The binder covers a largely acidic patch of strands and loops on its target, a lipoyl-binding domain-containing protein from Actinomycetota.

Target sequence: MAEITFALPDLGEGLQEATVLEWLVAEGDFVERNAPLVEVETTKSAVELPSPQSGTISRFHADEGATLEVGAPLITFTVSDDQAGIVGTVPVEEAPARRVRLRLPED

Starting design: SITMRALIRAYIRLRDERPYDEAAQRRLLETLEILVREAIRRRDRYNIERLLRMARLIYEFFAGVNPARAEEVERLIRMLEAAQ

Co-folded model of the target and the binder:
């Protein structure tokens, strides 16, 4: 078992921050790689961020309505035993991104 | 219809573009109140918690630009806290 913290990724166009619109998963959910995690709002558009790995959501680092800078912690999850086949070499933070959807918040 | 997403987007737009526009302030407050009353009526604990966090952000915004509106938001916060 390992924990992975997903940061708010670079969203392009010099954007330095985004506001959480909706968490599309809940703490304790198992999610698959590329599952929609969260919708964020930038100055002109909403962006849906996918999960970079399969695992169980441990916690959110920002509530809906909160504004985060790029690189700030966004979500932490644990990697299942099936995904922990490379024990002790689990990536810590990294973020590809893209799409627009609804989601849910945390505290 | 009115959603949490719509509330948050209205808040961002007011905060960033027209913070002192009293009509927009009133519209944000009305949107918040509708969602608060609906979540309480449905006993929707999940959305009560979400709305409580969002109402506190809106309160802090209004405290800086229109204290009378902040007082109205505080009343909604008390309703949410009582319903938790």
């Amino acid at each position: 078992m390992a924990e992975i913290t997903f940061a708010l990724p670079d969203l392009g166009e010099g954007l330095q921050e985004a506001t959480v619109l909706e968490w599309l998963v809940a703490e304790g959910d198992f999610v698959e790689r590329n599952a929609p995690l969260v919708e964020v709002e930038t100055t002109k558009s909403a962006v849906e961020l996918p999960s970079p790995q399969s695992g169980t959501i441990s916690r959110f680092h920002a509530d809906e309505g909160a504004t985060l800078e790029v690189g700030a912690p966004l979500i932490t999850f644990t990697v299942s035993d099936d995904q922990a086949g490379i024990v002790g070499t689990v990536p810590v933070e990294e973020a590809p991104a893209r799409r627009v959807r609804l989601r849910l918040p945390e505290d | 219809s009115i959603t949490m997403r719509a509330l948050i987007r209205a808040y961002i737009r007011l905060r960033d573009e027209r913070p002192y526009d009293e009509a927009a302030q009133r519209r944000l407050l009305e949107t918040l109140e509708i969602l608060v009353r609906e979540a309480i009526r449905r006993r929707d604990r999940y959305n009560i918690e979400r709305l409580l966090r969002m109402a506190r952000l809106i309160y802090e915004f209004f405290a800086g630009v229109n204290p009378a509106r902040a007082e109205e938001v505080e009343r909604l916060i008390r309703m949410l806290e009582a319903a938790q």

On the target, Leu21, Gly65 and Ala66 offer nonpolar surface, alongside Thr19, Thr67 and the carboxylates of Glu22, Glu39, Glu41, Asp63 and Glu64. The binder, an 84-residue minibinder, meets this patch with helices 1 and 3. All structures and binding effects here come from computation, with nothing measured. Each variant is built on and compared with the working design, the best one so far.

## Variant 1: E81R

E81R, in helix 4, leaves predicted binding unchanged. Neither side chain keeps a contact with the target, so the reversed charge probably has nothing to act on.

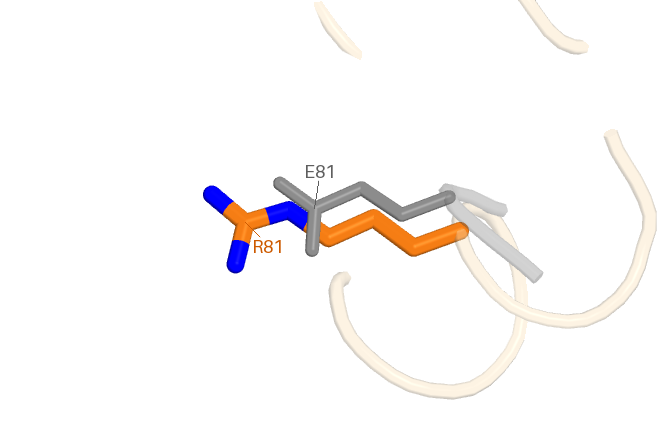
E81R, with no target residue near enough to draw; close-ups show old side chains in gray, new ones in orange and target residues in blue. These views use one predicted model apiece and draw its polar contacts as dashes; the text goes by what most predictions agree on, which may be fewer bonds.

## Variant 2: P67A

P67A ranks about level with the working design. Alanine frees the backbone of helix 4 from proline's ring, but neither residue engages the target.

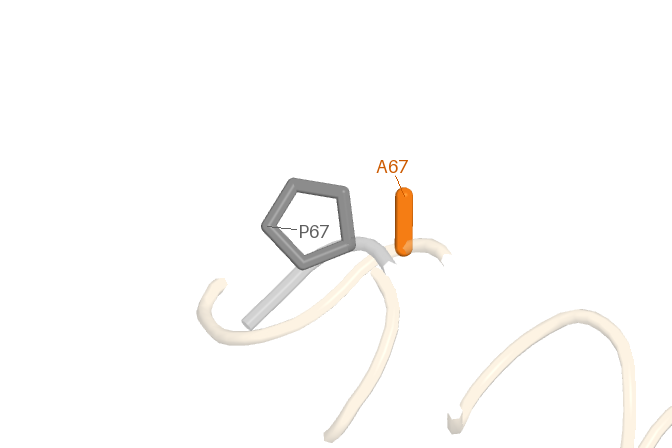
P67A, with no target residue in range.

## Variant 3: R9N

R9N is predicted to weaken binding greatly. Arg9, in helix 1, lies against target Leu21 and forms a salt bridge with target Glu41; with asparagine, the binder cannot be placed reliably. A short polar amide may be a poor neighbor for the leucine, so the lost charge need not be the cause.

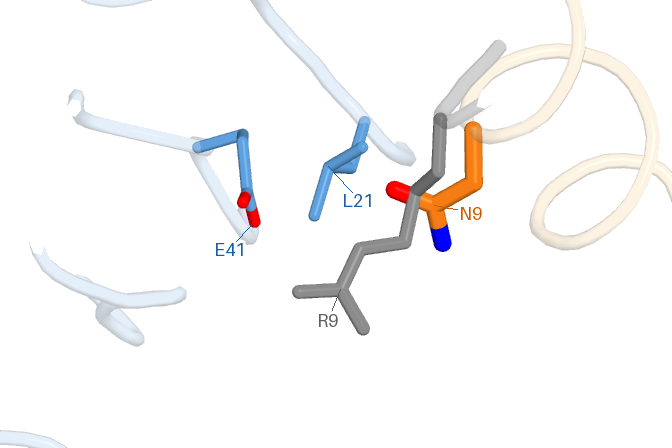
R9N with target Leu21 and Glu41.

## Variant 4: I8V, M54F, L57V

Together, I8V, M54F and L57V come out ahead in the prediction and form the new working design. In helix 1, Val8 keeps isoleucine's contacts with target Leu21 and Glu64 but gives up Gly65. In helix 3, Phe54 rests on target Gly65, where methionine only grazed that residue and Glu64, and Val57 stays on Gly65 as leucine did.

Elsewhere, binder Met4 gains contact with target Glu64, binder Tyr11 reaches target Gly65, and binder Arg15 hydrogen-bonds to target Thr19, while binder Arg53 loses its salt bridge to target Asp63. Glycine leaves backbone exposed, which may suit a flat ring, but no single replacement can be credited.

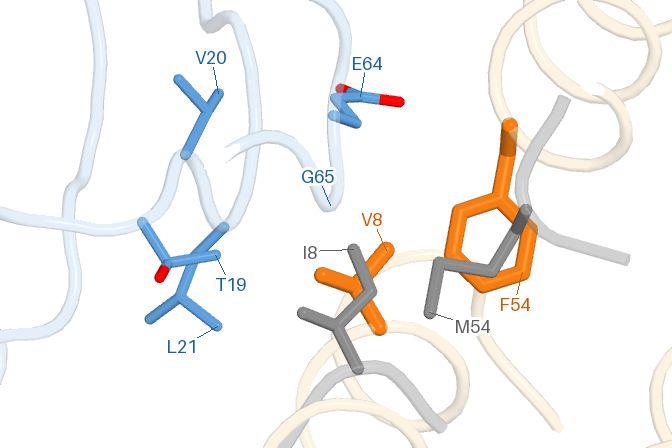
I8V and M54F with target Thr19, Leu21, Glu64 and Gly65.

## Variant 5: R53M, F54H

The pair R53M and F54H ranks far worse. In the working design, Arg53 pairs with target Glu27 and leans on Asp63, while Phe54 covers target Gly65. The variant has no dependable placement. Removing a positive charge near acids or making the ring polar could each be responsible.

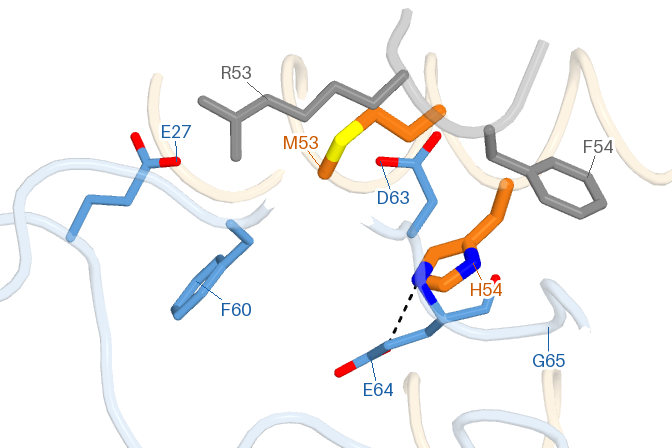
R53M and F54H with target Glu27, Asp63, Glu64 and Gly65.

## Variant 6: R5M

With R5M, predicted binding is sharply reduced. Arg5, in helix 1, touches target Glu22 and forms a salt bridge with Glu39, whereas the methionine variant finds no convincing position on the target. Methionine is long but neutral, which suggests that charge matters here.

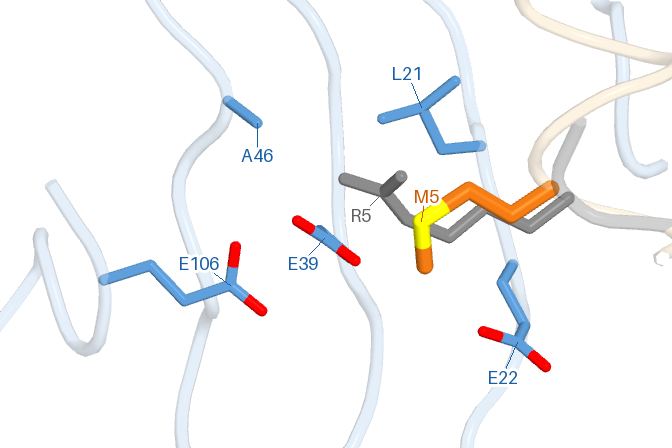
R5M laid onto the earlier design's pose, with target Leu21, Glu22 and Glu39.

## Variant 7: R13I

R13I makes little difference to predicted binding. This helix 1 position holds no lasting target contact with either side chain. Binder Arg5 picks up a contact with target Leu21, to no evident benefit, and the working design keeps Arg13.

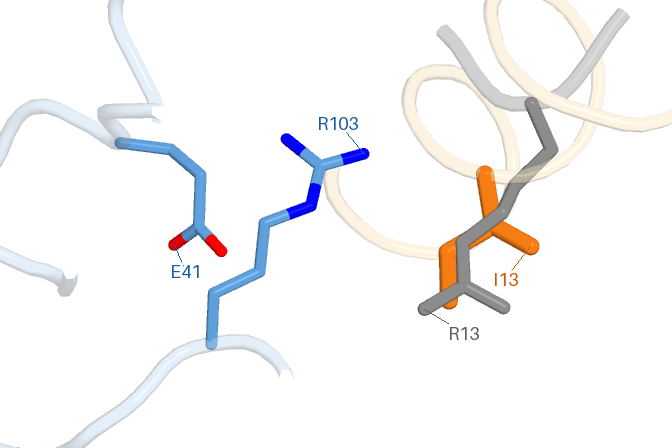
R13I with target Glu41 and Arg103.

## Variant 8: M4H, Y11L

M4H with Y11L comes out far behind in the prediction. In helix 1, Met4's packing against target Glu64 gives way to a histidine hydrogen bond, and Leu11 only brushes target Gly65, which tyrosine covered. The new bond may be poor compensation for lost packing, though the two effects cannot be separated.

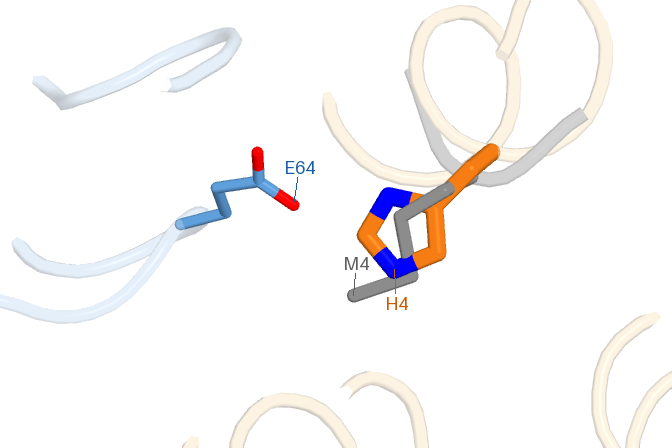
M4H with target Glu64.

## Variant 9: L32M

L32M is predicted to strengthen binding and joins the working design. Neither side chain at this helix 2 position holds a target contact. Binder Arg5 gains contact with target Leu21, while binder Met4 loosens from target Glu64. These changes do not clearly explain the gain; an adjustment of packing within the binder is one possibility.

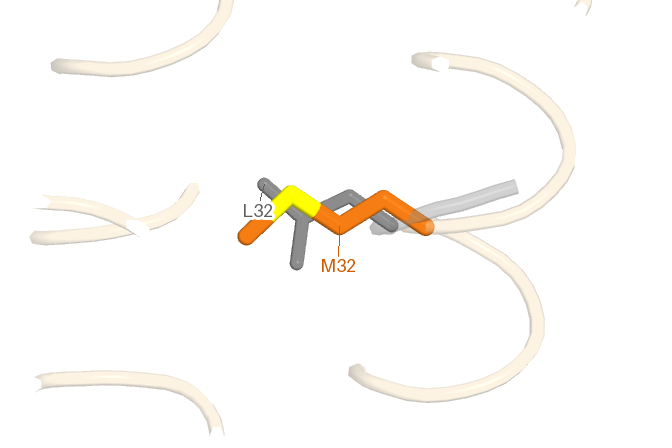
L32M, with no target residue close enough to show.

## Variant 10: R5K, R9I

Predicted binding is essentially unchanged by R5K plus R9I, so both arginines stay. Lys5 preserves the salt bridge to target Glu39 but loses arginine's packing against Leu21 and Glu22. Arg9 lay against target Leu21 and Glu41, whereas Ile9 only skims Leu21 and Arg101. Binder Arg13 also comes near the like charge of target Arg103. At least in combination, another cation at position 5 and a nonpolar residue at 9 seem acceptable.

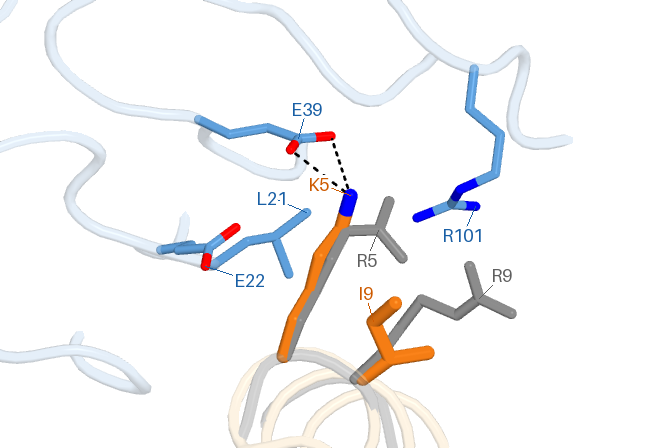
R5K and R9I, with the old binder laid onto the new pose, beside target Leu21, Glu22, Glu39 and Arg101.

## Variant 11: E49R

E49R ranks about the same and is not kept. Although it sits in helix 3, position 49 has no persistent target contact before or after. Positive charge without a partner appears to add little, even against an acidic surface.

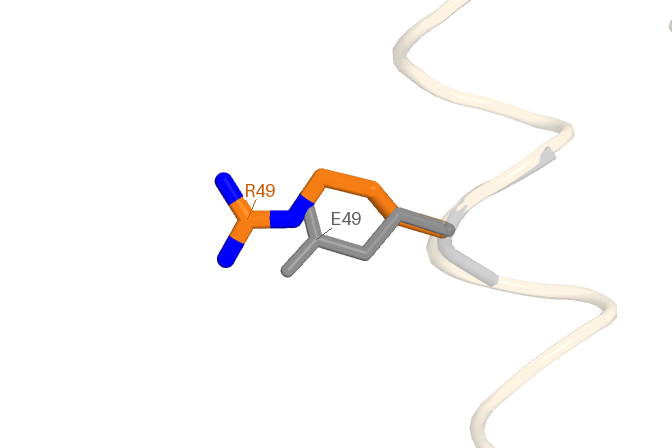
E49R, with no target residue within drawing distance.

## Variant 12: V57L

Restoring leucine with V57L has no clear effect on predicted binding, and valine stays. Both side chains sit against target Gly65 and Ala66. This hints that the gain in variant 4 came from its other replacements, although the background now differs.

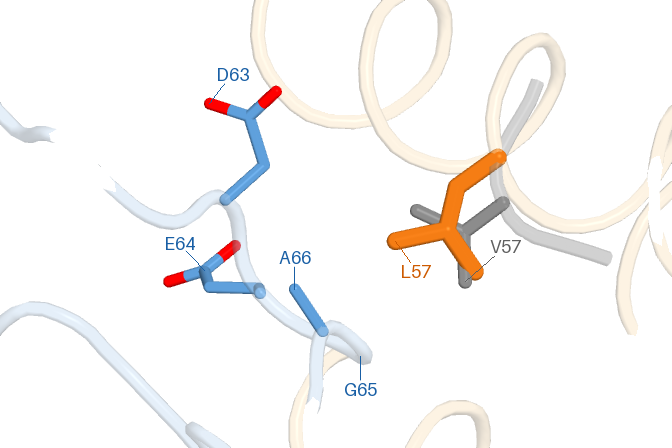
V57L with target Asp63, Glu64, Gly65 and Ala66.

## Variant 13: R50Y

R50Y is predicted to diminish binding. Arg50, in helix 3, forms a salt bridge with target Glu64; tyrosine instead lies against target Glu22 and Glu64 and hydrogen-bonds to the backbone of Leu21. The binder shifts, with its Arg5 and Tyr46 making new polar contacts to target Glu22 and its Arg53 pairing with target Glu64. Binder Val8 loses target Glu64, and binder Arg15 loses target Thr19. The new contacts apparently do not repay the loss of the original arrangement.

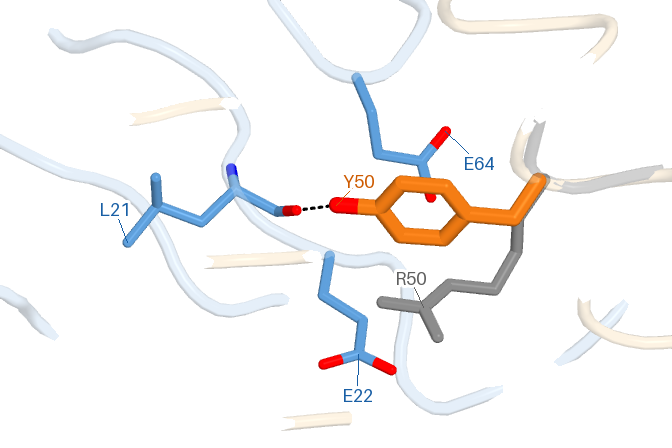
R50Y, with the old binder laid onto the new pose, beside target Leu21, Glu22 and Glu64.

## Variant 14: M4K, R9H, R50N

Combining M4K, R9H and R50N greatly reduces predicted binding. Lys4 touches target Glu22 and pairs with Glu64, which methionine hardly reached. His9 hydrogen-bonds to target Glu41 but leaves Leu21, and Asn50 trades the salt bridge with target Glu64 for a hydrogen bond to the backbone of Trp23.

Binder Ile12 and Arg15 move from target Thr19 to Gly65, binder Arg5 leaves target Glu22, and binder Tyr46 meets target Val25. Losing both arginines' contacts may outweigh the gains, but no replacement is tested alone.

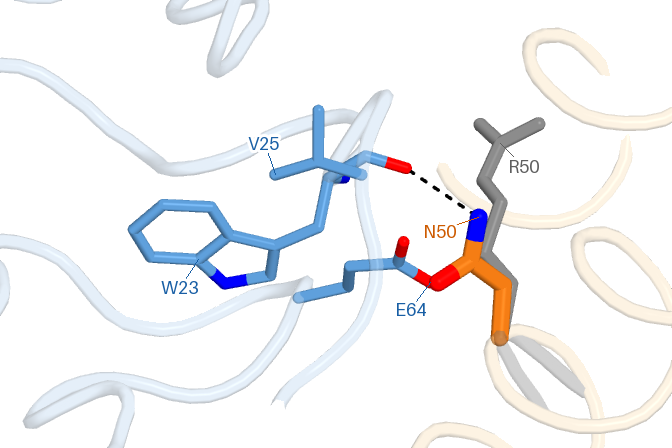
R50N, with the old binder laid onto the new pose, beside target Trp23, Val25 and Glu64.

## Variant 15: V8A, R50K, R53P

The variant carrying V8A, R50K and R53P ranks far worse, with no trustworthy bound arrangement. Beforehand, Val8 contacts target Leu21 and Glu64, Arg50 pairs with target Glu64, and Arg53 rests on target Asp63. Lysine keeps the charge, but alanine removes bulk and proline may distort helix 3. Their shares in the loss are unknown.

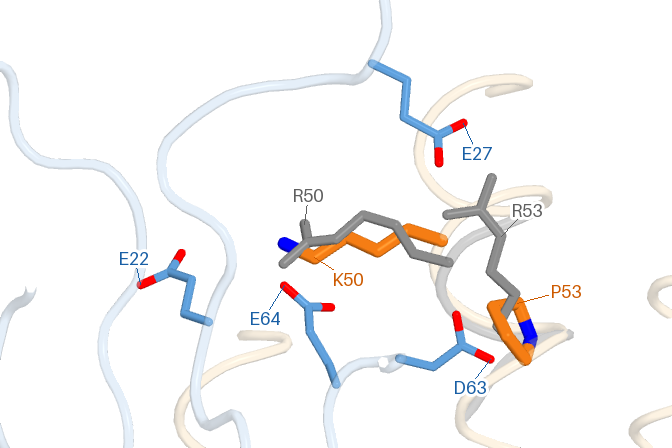
R50K and R53P laid onto the earlier design's pose, with target Glu22, Glu27, Asp63 and Glu64.

## Variant 16: R53Y, F54Y

R53Y and F54Y together fall far behind in the prediction. Arg53 and Phe54 lay against target Asp63 and Gly65 respectively, and with two tyrosines the binder's position becomes uncertain. As in variant 5, position 53 loses its charge while the ring at 54 becomes more polar, so either could be at fault.

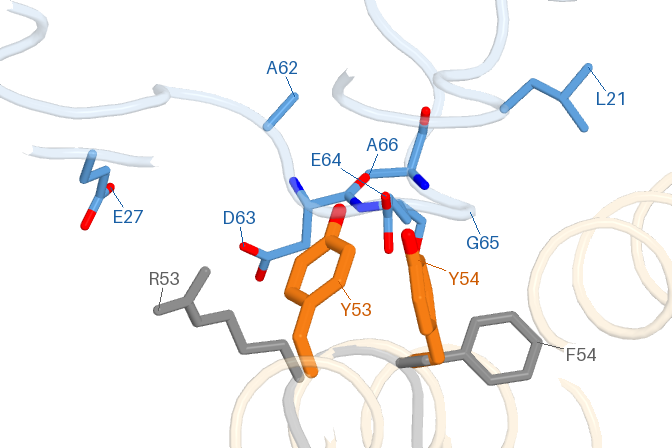
R53Y and F54Y laid onto the earlier design's pose, with target Glu27, Asp63, Glu64 and Gly65.

## Variant 17: E17G, V57I

E17G with V57I is predicted to boost binding, and both enter the working design. Position 17, in helix 1, has no regular target contact either way. Ile57 meets target Gly65 and Ala66 just as valine did, while the binder shifts on the target. Isoleucine may fit more snugly, or removing a glutamate may ease repulsion from the acidic target; the contacts do not settle it.

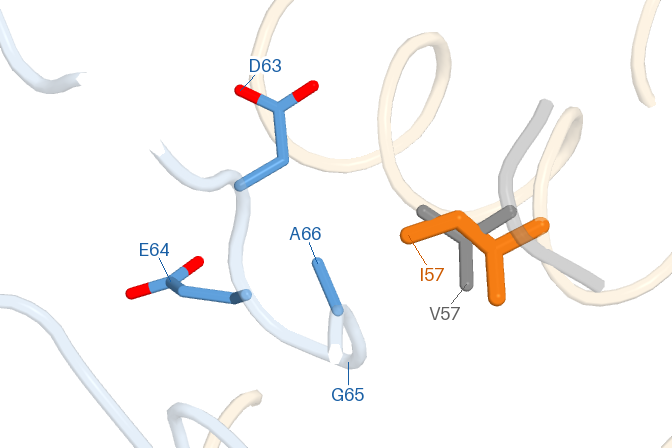
V57I with target Asp63, Glu64, Gly65 and Ala66.

## Variant 18: V8A, Y11F, I12P

V8A, Y11F and I12P are jointly predicted to weaken binding severely, leaving no reliable placement. In the working design, Val8 contacts target Leu21 and Glu64, Tyr11 grazes target Gly65, and Ile12 covers target Thr19 and Glu41. Proline may disrupt helix 1 while alanine thins its packing, though neither effect is isolated.

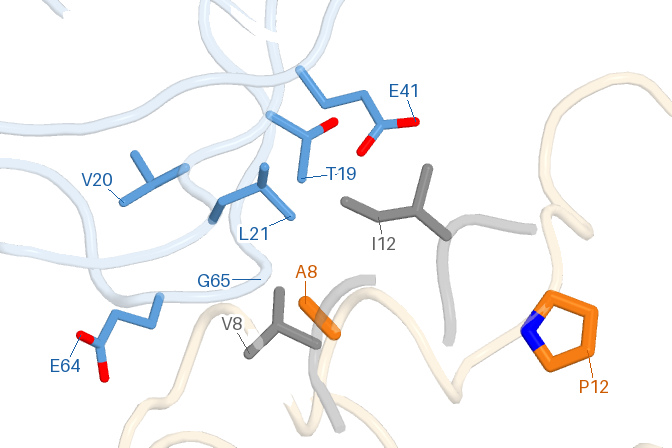
V8A and I12P laid onto the earlier design's pose, with target Thr19, Leu21, Glu41, Glu64 and Gly65.

## The final design and what the target favors

The best design is variant 17, which ranks far better than the start and has a confidently predicted interface. It differs from the start by I8V, E17G, L32M, M54F and L57I.

Final sequence: SITMRALVRAYIRLRDGRPYDEAAQRRLLETMEILVREAIRRRDRYNIERLLRFARIIYEFFAGVNPARAEEVERLIRMLEAAQ

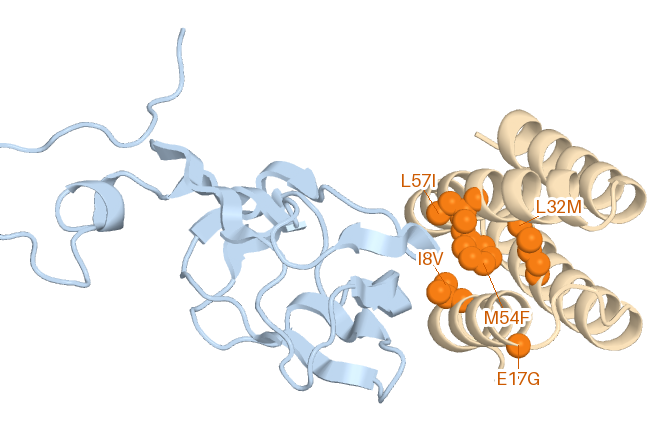
The final complex, with the target pale blue, the binder pale orange and side chains that differ from the start as orange spheres.

The predictions favor nonpolar packing flanked by well-placed positive charges. Binder Val8 covers target Leu21, binder Ile12 lies on target Thr19 and Glu41, and binder Phe54 and Ile57 cover target Gly65, with the isoleucine also reaching Ala66. Branched aliphatic side chains suit positions 8, 12 and 57, and a nonpolar ring appears to suit 54. Binder Met4 and Tyr46 add packing against target Glu64 and Ala26 respectively.

Around these, the binder's arginines find target partners: Arg5 with Glu39, Arg9 with Glu41, Arg50 with Glu22 and Glu64, Arg53 with Asp63, and Arg15 through hydrogen bonds with Thr19 and Thr67. The case for a cation is clearest at position 5, followed by 50, while position 9 tolerates isoleucine when paired with Lys5. Replacements without target contacts mostly change little, though Met32 shows that they can help.

The predictions disfavor a neutral residue at 5, a short polar one at 9 and tyrosine at 50. On the weaker evidence of combined replacements, they also argue against proline within the contacting helices, alanine at 8, replacing Met4 and Tyr11 together, and a more polar ring at 54 alongside an uncharged 53.